Target, the large ribosomal subunit protein uL24 from Candidatus Uhrbacteria (possibly one domain of it): MTIKTGDNVKILLGKDRGKVGKVVQIFPAYQKVVVEGLNMMKKHLKKRGKQAGKKIEYASPMHISNVALVGKDGKTAGRIGVSTTEKDGKIHKHRVLRHAGAEEVIE

Starting design, a nanobody (VHH) of 115 residues: QVQLQESGGGLVQPGGSLRLSCAASGSIFGILNMGWYRQPPGKQREWVATIFFGGRTYYADSVKGRFAISRDNAKNTVYLQMNDLKPEDTAVYYCNAVTRDDDSWGQGTQVTVSS

A model of the two together, with the target as the first chain:
């Protein structure tokens, strides 16, 4: 999964469309991410055993197809890709952002 | 709402240095990153540098190695240290702050590099 914790992403669909936030958790097996403060949901926790019932808010995971990576300028969102470089005879892969026919290395 | 105030612009000779400041006020706790843009005479505004509030910095190729962006969290101020200034660095420099919902711009500060 090419999105990493610490990336900034722009939301592409739903109630938060157009908003930007920081990825704080990833779930590679489900191809989902948690973006701080976005996709906020409310849940009523029923009383179980010793704990009284309560209402909570949480940032629900969202599928990576609903986010776009934000580039070095902190605003431009684009498609993520991978490019390679050769150093000391070894191949190193770098993440790149593609937008408007341009490509920038993100790492 | 975030309000931004730039300062530190002026006239400097080629090879000289200037330090720009951008003070943020208002709803500052929602800021994700801040940066500098510039508009040279007769040209479109172009990106210069960005600091993400996790500490990562990025620079346009034209200024890399000469400019340094930094942040003073206690003062809610971002700086742009500009060294080895060239005539092509002449522009109005704008501070920008990005929040979850939008971004905000300062009014700009003029930098003129001329002999």
């Amino acid at each position: 999964m090419t999105i990493k914790t610490g990336d900034n992403v722009k939301i592409l669909l739903g109630k938060d469309r157009g908003k930007v936030g920081k990825v704080v958790q990833i779930f590679p097996a489900y191809q989902k991410v948690v973006v701080e403060g976005l996709n906020m949901m409310k849940k009523h926790l029923k009383k179980r055993g010793k704990q009284a019932g309560k209402k909570i808010e949480y940032a629900s995971p969202m599928h990576i197809s609903n986010v776009a990576l934000v580039g070095k300028d902190g605003k431009t969102a684009g498609r993520i890709g991978v490019s390679t470089t050769e150093k000391d005879g070894k191949i190193h892969k770098h993440r790149v952002l593609r937008h408007a026919g341009a490509e920038e290395v993100i790492e | 709402q975030v309000q931004l105030q730039e300062s530190g612009g002026g006239l400097v000779q080629p090879g000289g240095s200037l330090r720009l400041s951008c003070a943020a006020s208002g709803s500052i706790f929602g800021i994700l990153n801040m940066g500098w843009y510039r508009q040279p005479p007769g040209k479109q505004r172009e990106w210069v540098a960005t600091i993400f509030f996790g500490g990562r910095t990025y620079y346009a190729d034209s200024v890399k190695g000469r400019f340094a962006i930094s942040r003073d969290n206690a003062k809610n101020t971002v700086y742009l240290q500009m060294n080895d200034l060239k005539p092509e660095d002449t522009a109005v420099y704008y501070c920008n702050a990005v929040t979850r919902d939008d971004d905000s711009w300062g009014q700009g500060t003029q930098v003129t590099v001329s002999s």

The site on the target combined strand residues G6, N8 and G18 to K22 with loop residues E36 to L38, G71 to K75 and I106. In the starting design, the binder's N33, Y37, W47, T50, F52, Y58, V98 and D103 gathered around the target's K72 to K75 loop. The binder's L32, R100 and D101 met the strand carrying the target's K19 and V20.

All structures and outcomes here were computed, and none came from an experiment. Each candidate was made from and compared with the template, the best design up to that point. Residues are numbered sequentially along each chain, with no antibody numbering scheme.

## Candidate 1: N96->F/D101->G

The CDR3 edits N96->F/D101->G made the binder less likely to bind, by the model. In the template, N96 only grazed the target's K75, while D101 formed a salt bridge with the target's K19. The candidate could not be placed with confidence, so its contacts were unknown. Glycine removed a charge partner for the lysine and phenylalanine added bulk near the loop, but the two effects could not be separated. Neither edit was kept.

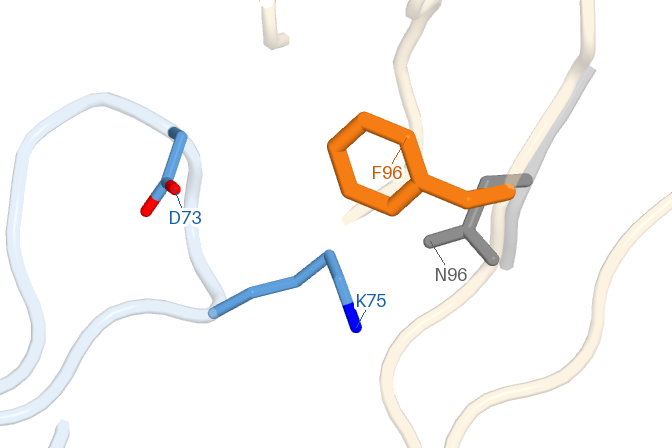
The N96->F edit beside target D73 and K75, with the old side chain in gray, the new one in orange and the target's residues in blue. In every panel, a dashed line is a polar contact in that particular model; a bond that most other predictions lack is treated as absent in the text.

## Candidate 2: D103->G

With D103->G in CDR3, the modelled interaction got weaker. The aspartate had made a salt bridge with the target's K75, which glycine cannot do, and no reliable pose emerged. The lost charge pair was a likely cause, although glycine may also have loosened CDR3. D103 stayed.

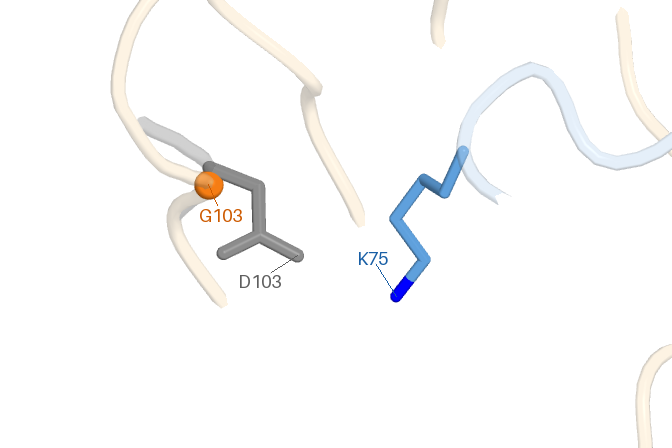
The D103->G edit near target K75, with the candidate laid onto the template's pose.

## Candidate 3: G54->A

G54->A in CDR2 brought a predicted gain. The glycine had no steady contact with the target, whereas the alanine packed against the target's G6. Elsewhere, the binder's L32 reached target G21, N33 formed a hydrogen bond to target N8, and Y37 formed one to the backbone of target D73.

A glycine on the target leaves its backbone exposed, so even a methyl group can make close contact there. That small addition may have helped the whole binding face settle. This candidate became the template.

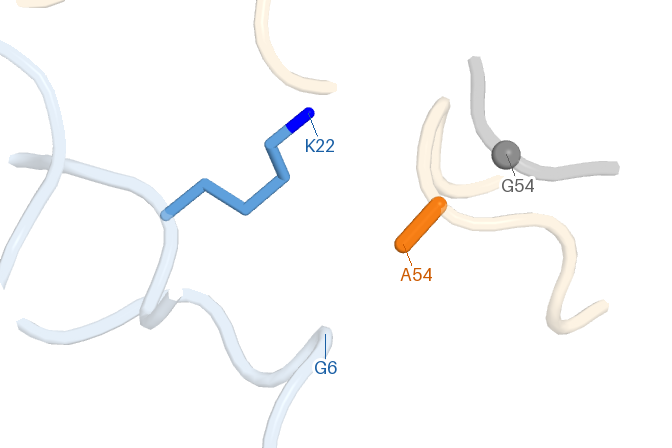
The G54->A edit with target G6 and K22.

## Candidate 4: R100->I/D103->Y

The modelled interface deteriorated sharply under R100->I/D103->Y, both in CDR3. R100 had lain against the target's K19 and L38, with a backbone-to-backbone hydrogen bond to target V20, and D103 had paired with target K75. The model found no convincing arrangement for the candidate.

Isoleucine lacks arginine's reach and tyrosine lacks aspartate's charge, so CDR3 may have lost its hold on both sides of the site. The share due to each edit was unknown, and both were discarded.

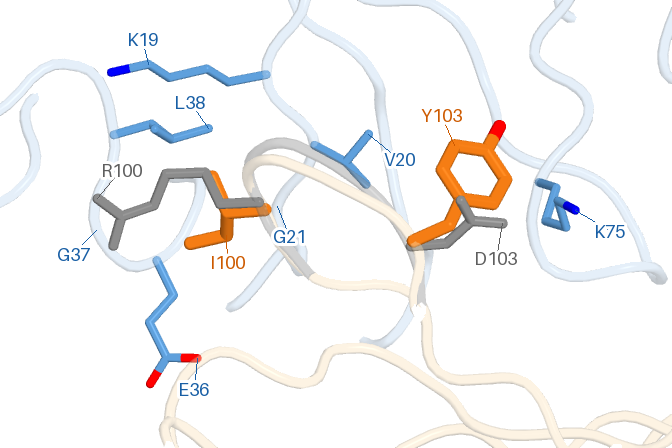
The R100->I/D103->Y edits with target K19, V20, L38, K75 and their neighbours, the candidate laid onto the template's pose.

## Candidate 5: R56->E

R56->E in CDR2 produced a large predicted loss. In this template the arginine formed a salt bridge with the target's D7, though it also sat near the like-charged target R95. The glutamate version had no dependable pose. Reversing the charge might have suited R95, but it would have set one acid against another at D7, which may have mattered more. The arginine was retained.

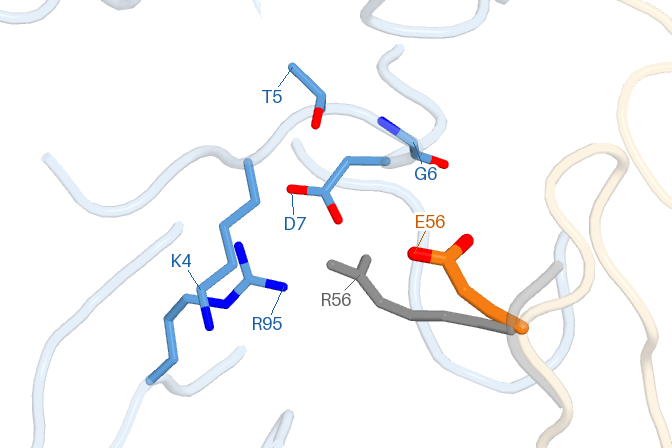
The R56->E edit near target D7 and R95, with the candidate laid onto the template's pose.

## Candidate 6: L32->R

After L32->R in CDR1, the design was expected to be a much weaker binder. Leucine had covered the target's V20 and G21, a small nonpolar patch between target lysines K19 and K22. The model could not settle on a placement with arginine there. A long, positively charged side chain was probably a poor match for both the patch and its surroundings, and the edit was dropped.

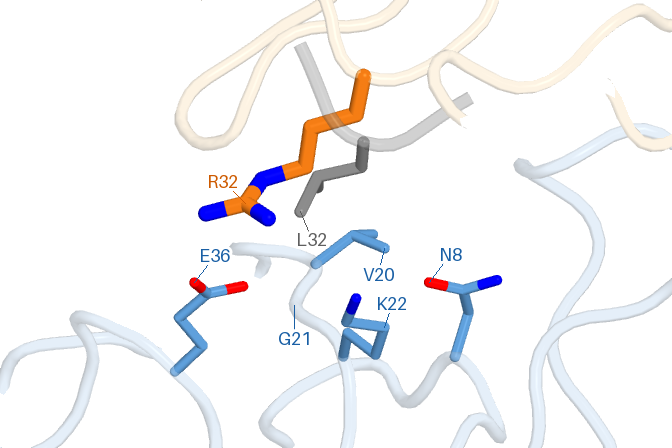
The L32->R edit with target N8, V20, G21, K22 and E36.

## Candidate 7: Y58->I

The CDR2 edit Y58->I left the design far less likely to bind, by the model. Tyrosine had rested against the target's K72, and with isoleucine the pose became uncertain. An aromatic ring offers a broad, flat face for a lysine's long side chain, which a shorter, branched residue presumably could not supply. The template was unchanged.

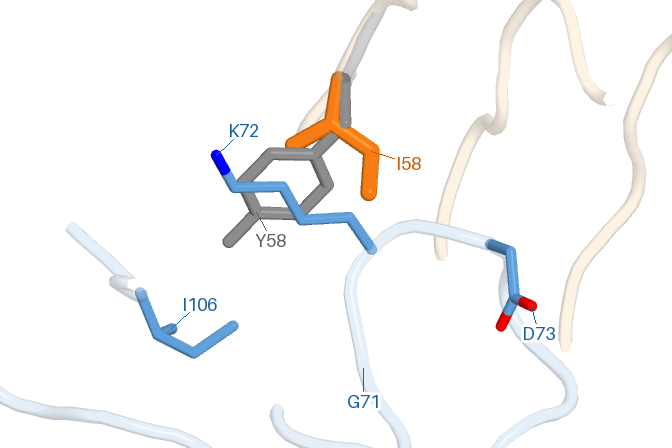
The Y58->I edit near target G71, K72, D73 and I106, with the candidate laid onto the template's pose.

## Candidate 8: F29->S/T99->L

The modelled interface improved with F29->S/T99->L, in CDR1 and CDR3 respectively. Neither phenylalanine nor serine at position 29 touched the target steadily, and leucine at 99 only brushed target V20, as threonine had. The contacts did not explain the improvement. An effect on loop shape was possible, but neither edit could be credited alone. Both were carried forward.

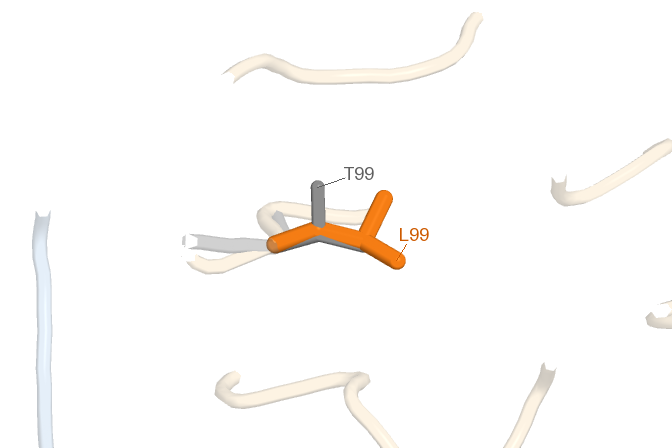
The T99->L edit, with no target residue close enough to be drawn.

## Candidate 9: F53->D

F53->D in CDR2 made the modelled interaction stronger. Phenylalanine had made only glancing contact with the target's K22, while aspartate formed a salt bridge with it. The edit exchanged a large hydrophobic group that did little at the interface for a charge complementary to its neighbour, which plausibly accounted for the gain. D53 joined the template.

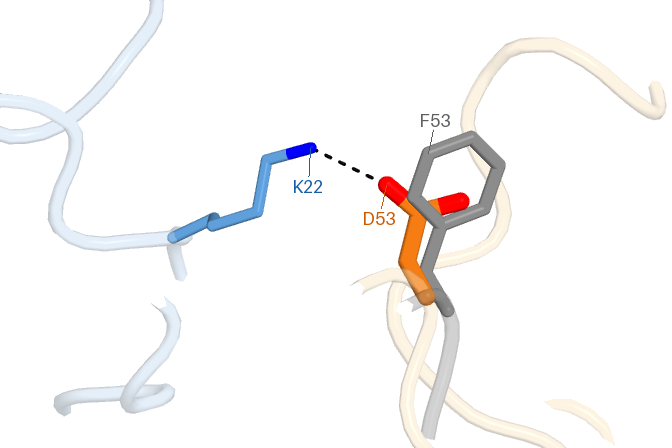
The F53->D edit beside target K22.

## Candidate 10: F52->Q

A predicted loss followed F52->Q in CDR2. The phenylalanine ring had packed on the target's N8 and G74, spanning strand and loop, whereas glutamine only skimmed target G6 and N8. The binder's T50 also stopped packing on target D73.

New hydrogen bonds ran from the binder's R56 to the backbone of target T5 and from R100 to the backbone of target E36. They apparently did not make up for the lost packing, and F52 was kept.

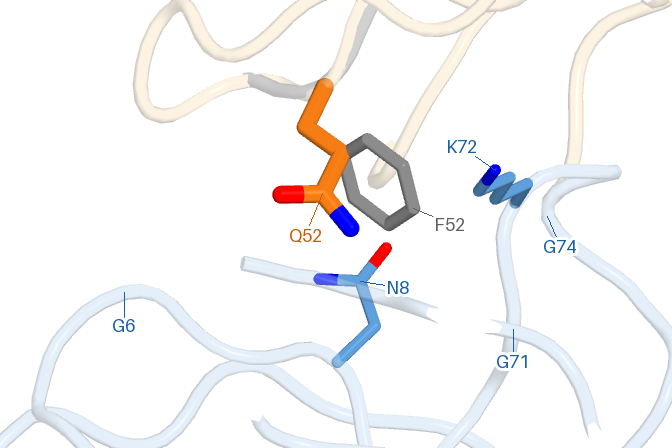
The F52->Q edit with target G6, N8, G71, K72 and G74.

## Candidate 11: F52->T

With F52->T, the design was expected to be a far weaker binder. No trustworthy pose was obtained once the ring against target N8 and G74 was gone. Threonine was probably too short to fill that space. Together with the glutamine result, this suggested that the position needed a broad nonpolar surface, so the template kept its phenylalanine.

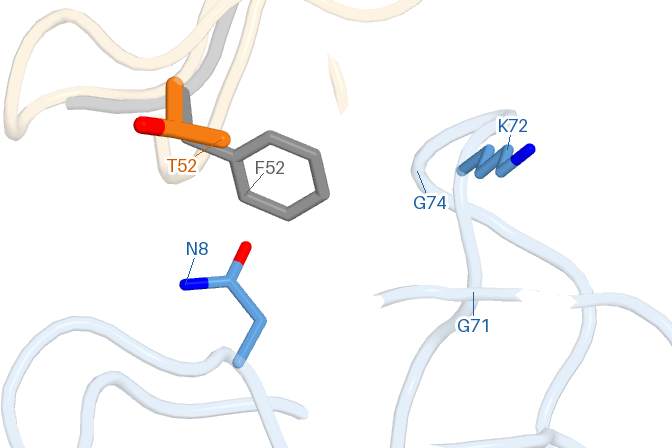
The F52->T edit near target N8, G71, K72 and G74, with the candidate laid onto the template's pose.

## Candidate 12: Y58->E

Y58->E weakened the modelled interaction considerably. By this stage the tyrosine packed on both K72 and I106 of the target. Glutamate still lay against K72, but it formed no salt bridge and lost I106. The binder's Y37 also lost its hydrogen bond to the backbone of target D73, and A54 came away from target G6.

A nearby lysine was thus no guarantee that an acid would help. Here the lysine seemed to serve mainly as a packing surface, and the edit was set aside.

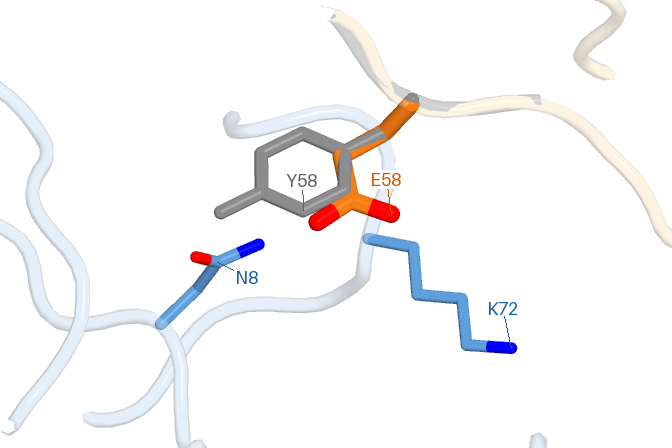
The Y58->E edit with target N8 and K72, the old binder laid onto the new pose.

## Candidate 13: D53->Y

By the model, D53->Y made binding less likely. The salt bridge with target K22 gave way to a marginal contact, much like that of the original phenylalanine. The binder also lost the packing of A54 on target G6 and of Y58 on target I106. Both aromatic residues tried at 53 had now fared worse than aspartate, which supported a preference for negative charge. D53 remained.

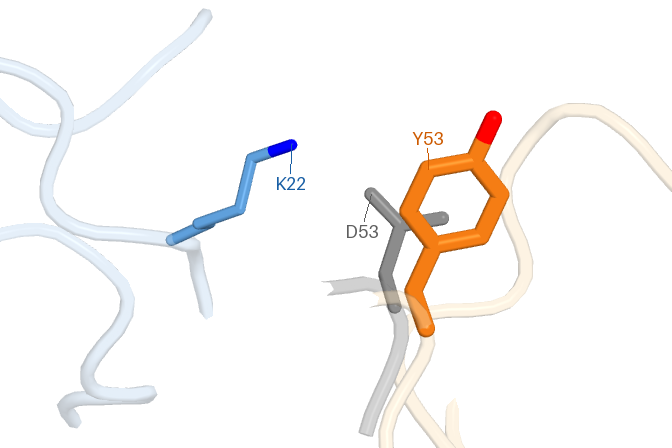
The D53->Y edit beside target K22.

## Candidate 14: L99->F

L99->F in CDR3 left the predicted binding about the same. Like leucine, phenylalanine hardly reached the target's V20. A hydrogen bond appeared between the binder's N96 and target K75, without a clear benefit. Position 99 seemed to tolerate extra bulk because it lay at the margin of the interface. The template kept leucine.

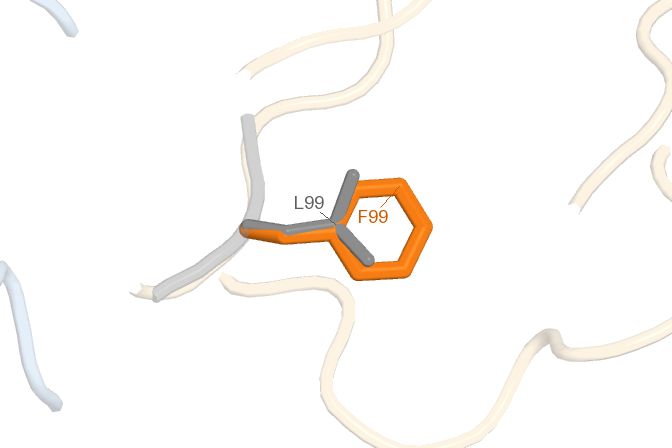
The L99->F edit, with no target residue near enough to be drawn.

## Candidate 15: A54->D/R56->S

The CDR2 pair A54->D/R56->S caused a large predicted loss. Aspartate at 54 gave up alanine's packing on target G6 and only grazed target K22. R56 had no steady target contact in this template, and neither did serine.

The binder's F52 gained packing on target K72, and R100 a hydrogen bond to the backbone of target E36. However, the contacts that had arrived with A54 all vanished: L32 with target G21, N33 with target N8, and Y37 with target D73. That pattern hinted at position 54, though the serine could not be ruled out. Neither edit was adopted.

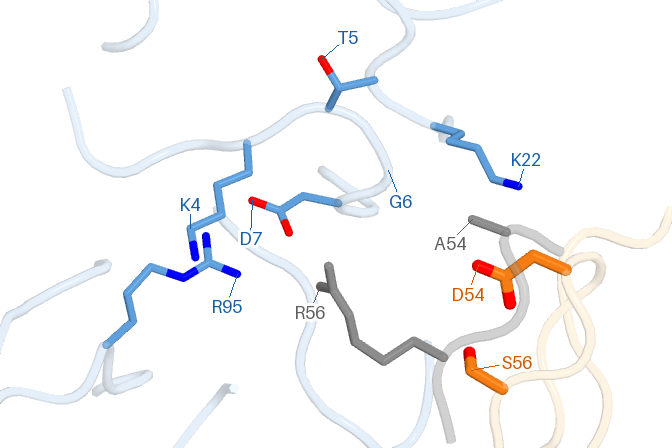
The A54->D/R56->S edits with target G6, D7, K22, R95 and neighbouring residues.

## Candidate 16: N33->S/D53->N

Under N33->S/D53->N, the modelled interface deteriorated markedly. N33 in CDR1 had hydrogen-bonded to target N8 and to the backbone of target G74, on which it also packed. The shorter serine scarcely touched G74. Asparagine at 53, similar to aspartate in size but neutral, lost steady contact with target K22.

The binder's Y37, A54 and Y58 also lost their contacts with target D73, G6 and I106, respectively. New contacts from F52 to target K72, R100 to the backbone of target E36, and D103 packing on target K75 did not compensate. Each edit removed a specific polar interaction, so either or both could have been responsible. Both were discarded.

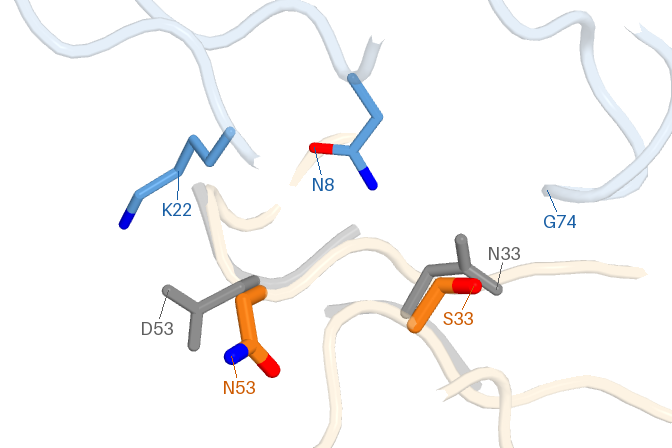
The N33->S/D53->N edits with target N8, K22 and G74.

## Candidate 17: Y58->F

Y58->F was expected to give a weaker binder. Phenylalanine preserved the packing on target K72 and I106, although the binder's distant D101 lost its packing on target K19. The local contacts did not show why the hydroxyl mattered. The predicted loss was smaller than with isoleucine or glutamate, consistent with the ring doing much of the work. Tyrosine stayed.

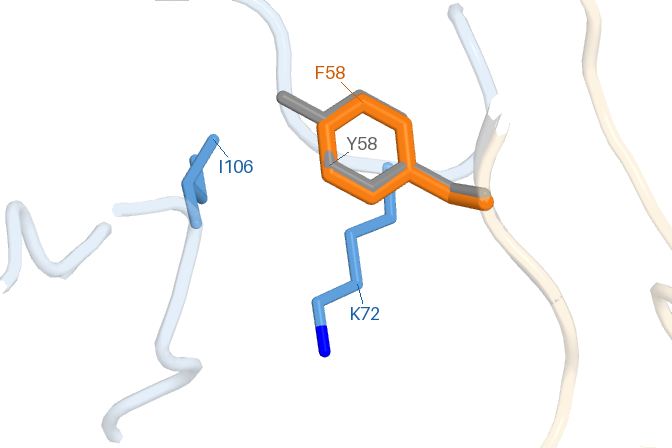
The Y58->F edit with target K72 and I106.

## Candidate 18: T50->Q/V98->Q

The modelled interaction weakened with T50->Q/V98->Q, in CDR2 and CDR3 respectively. T50 had hydrogen-bonded to the backbone of target K72 and D73. Glutamine packed on target D73 and G74 but made neither bond. At 98, valine's packing on target K75 was replaced by glutamine's contact with target V20.

The binder also lost the packing of A54 on target G6, Y58 on target I106 and D101 on target K19. Longer side chains may have disturbed a close fit around the target loop, though neither edit was tested alone. The template stood.

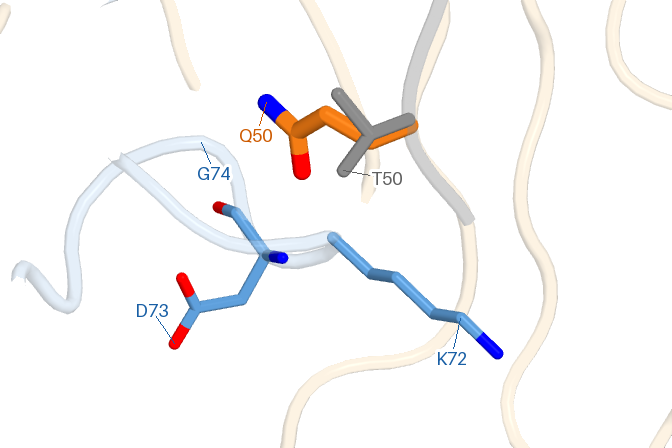
The T50->Q edit with target K72, D73 and G74.

## The final design

The best design overall was candidate 9, carrying F29->S/F53->D/G54->A/T99->L: QVQLQESGGGLVQPGGSLRLSCAASGSISGILNMGWYRQPPGKQREWVATIFDAGRTYYADSVKGRFAISRDNAKNTVYLQMNDLKPEDTAVYYCNAVLRDDDSWGQGTQVTVSS

It was predicted to be a much stronger binder than the starting design, with moderate confidence in the modelled interface.

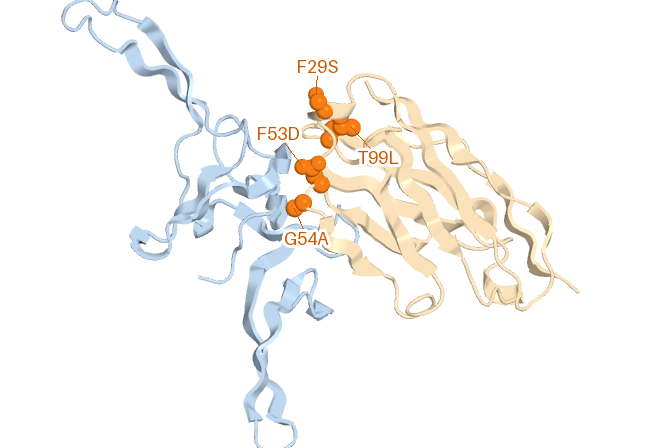
The whole final complex, with the target in pale blue, the binder in pale orange and the side chains that differ from the start as orange spheres.

## What the target wanted

The predictions favored a close fit around the target's K72 to K75 loop. The binder's compact T50 and its N33 amide supplied hydrogen bonds to that loop's backbone, while V98 packed on target K75. Aromatic rings were preferred at binder positions 52, against target N8 and G74, and 58, against target K72 and I106, where tyrosine did best. Framework residues Y37, W47 and W105 also lined the loop but were never varied. Nor was the binder's K64, which sat near the like-charged target K72.

Along the strands, the predictions favored nonpolar L32 over target V20 and G21, and small A54 against target G6. R100 and D101 covered the region around target K19, though they were edited only in pairs with other positions. Acids were favored where they formed salt bridges, at binder position 53 with target K22 and 103 with target K75.

The predictions argued against adding acids merely because the site was rich in lysine: glutamate at 56 or 58 brought large modelled losses. They also disfavored arginine at 32, smaller polar replacements at 52, and giving up the ring at 58. Positions 29 and 99 made little direct contact and appeared to leave more room for variation.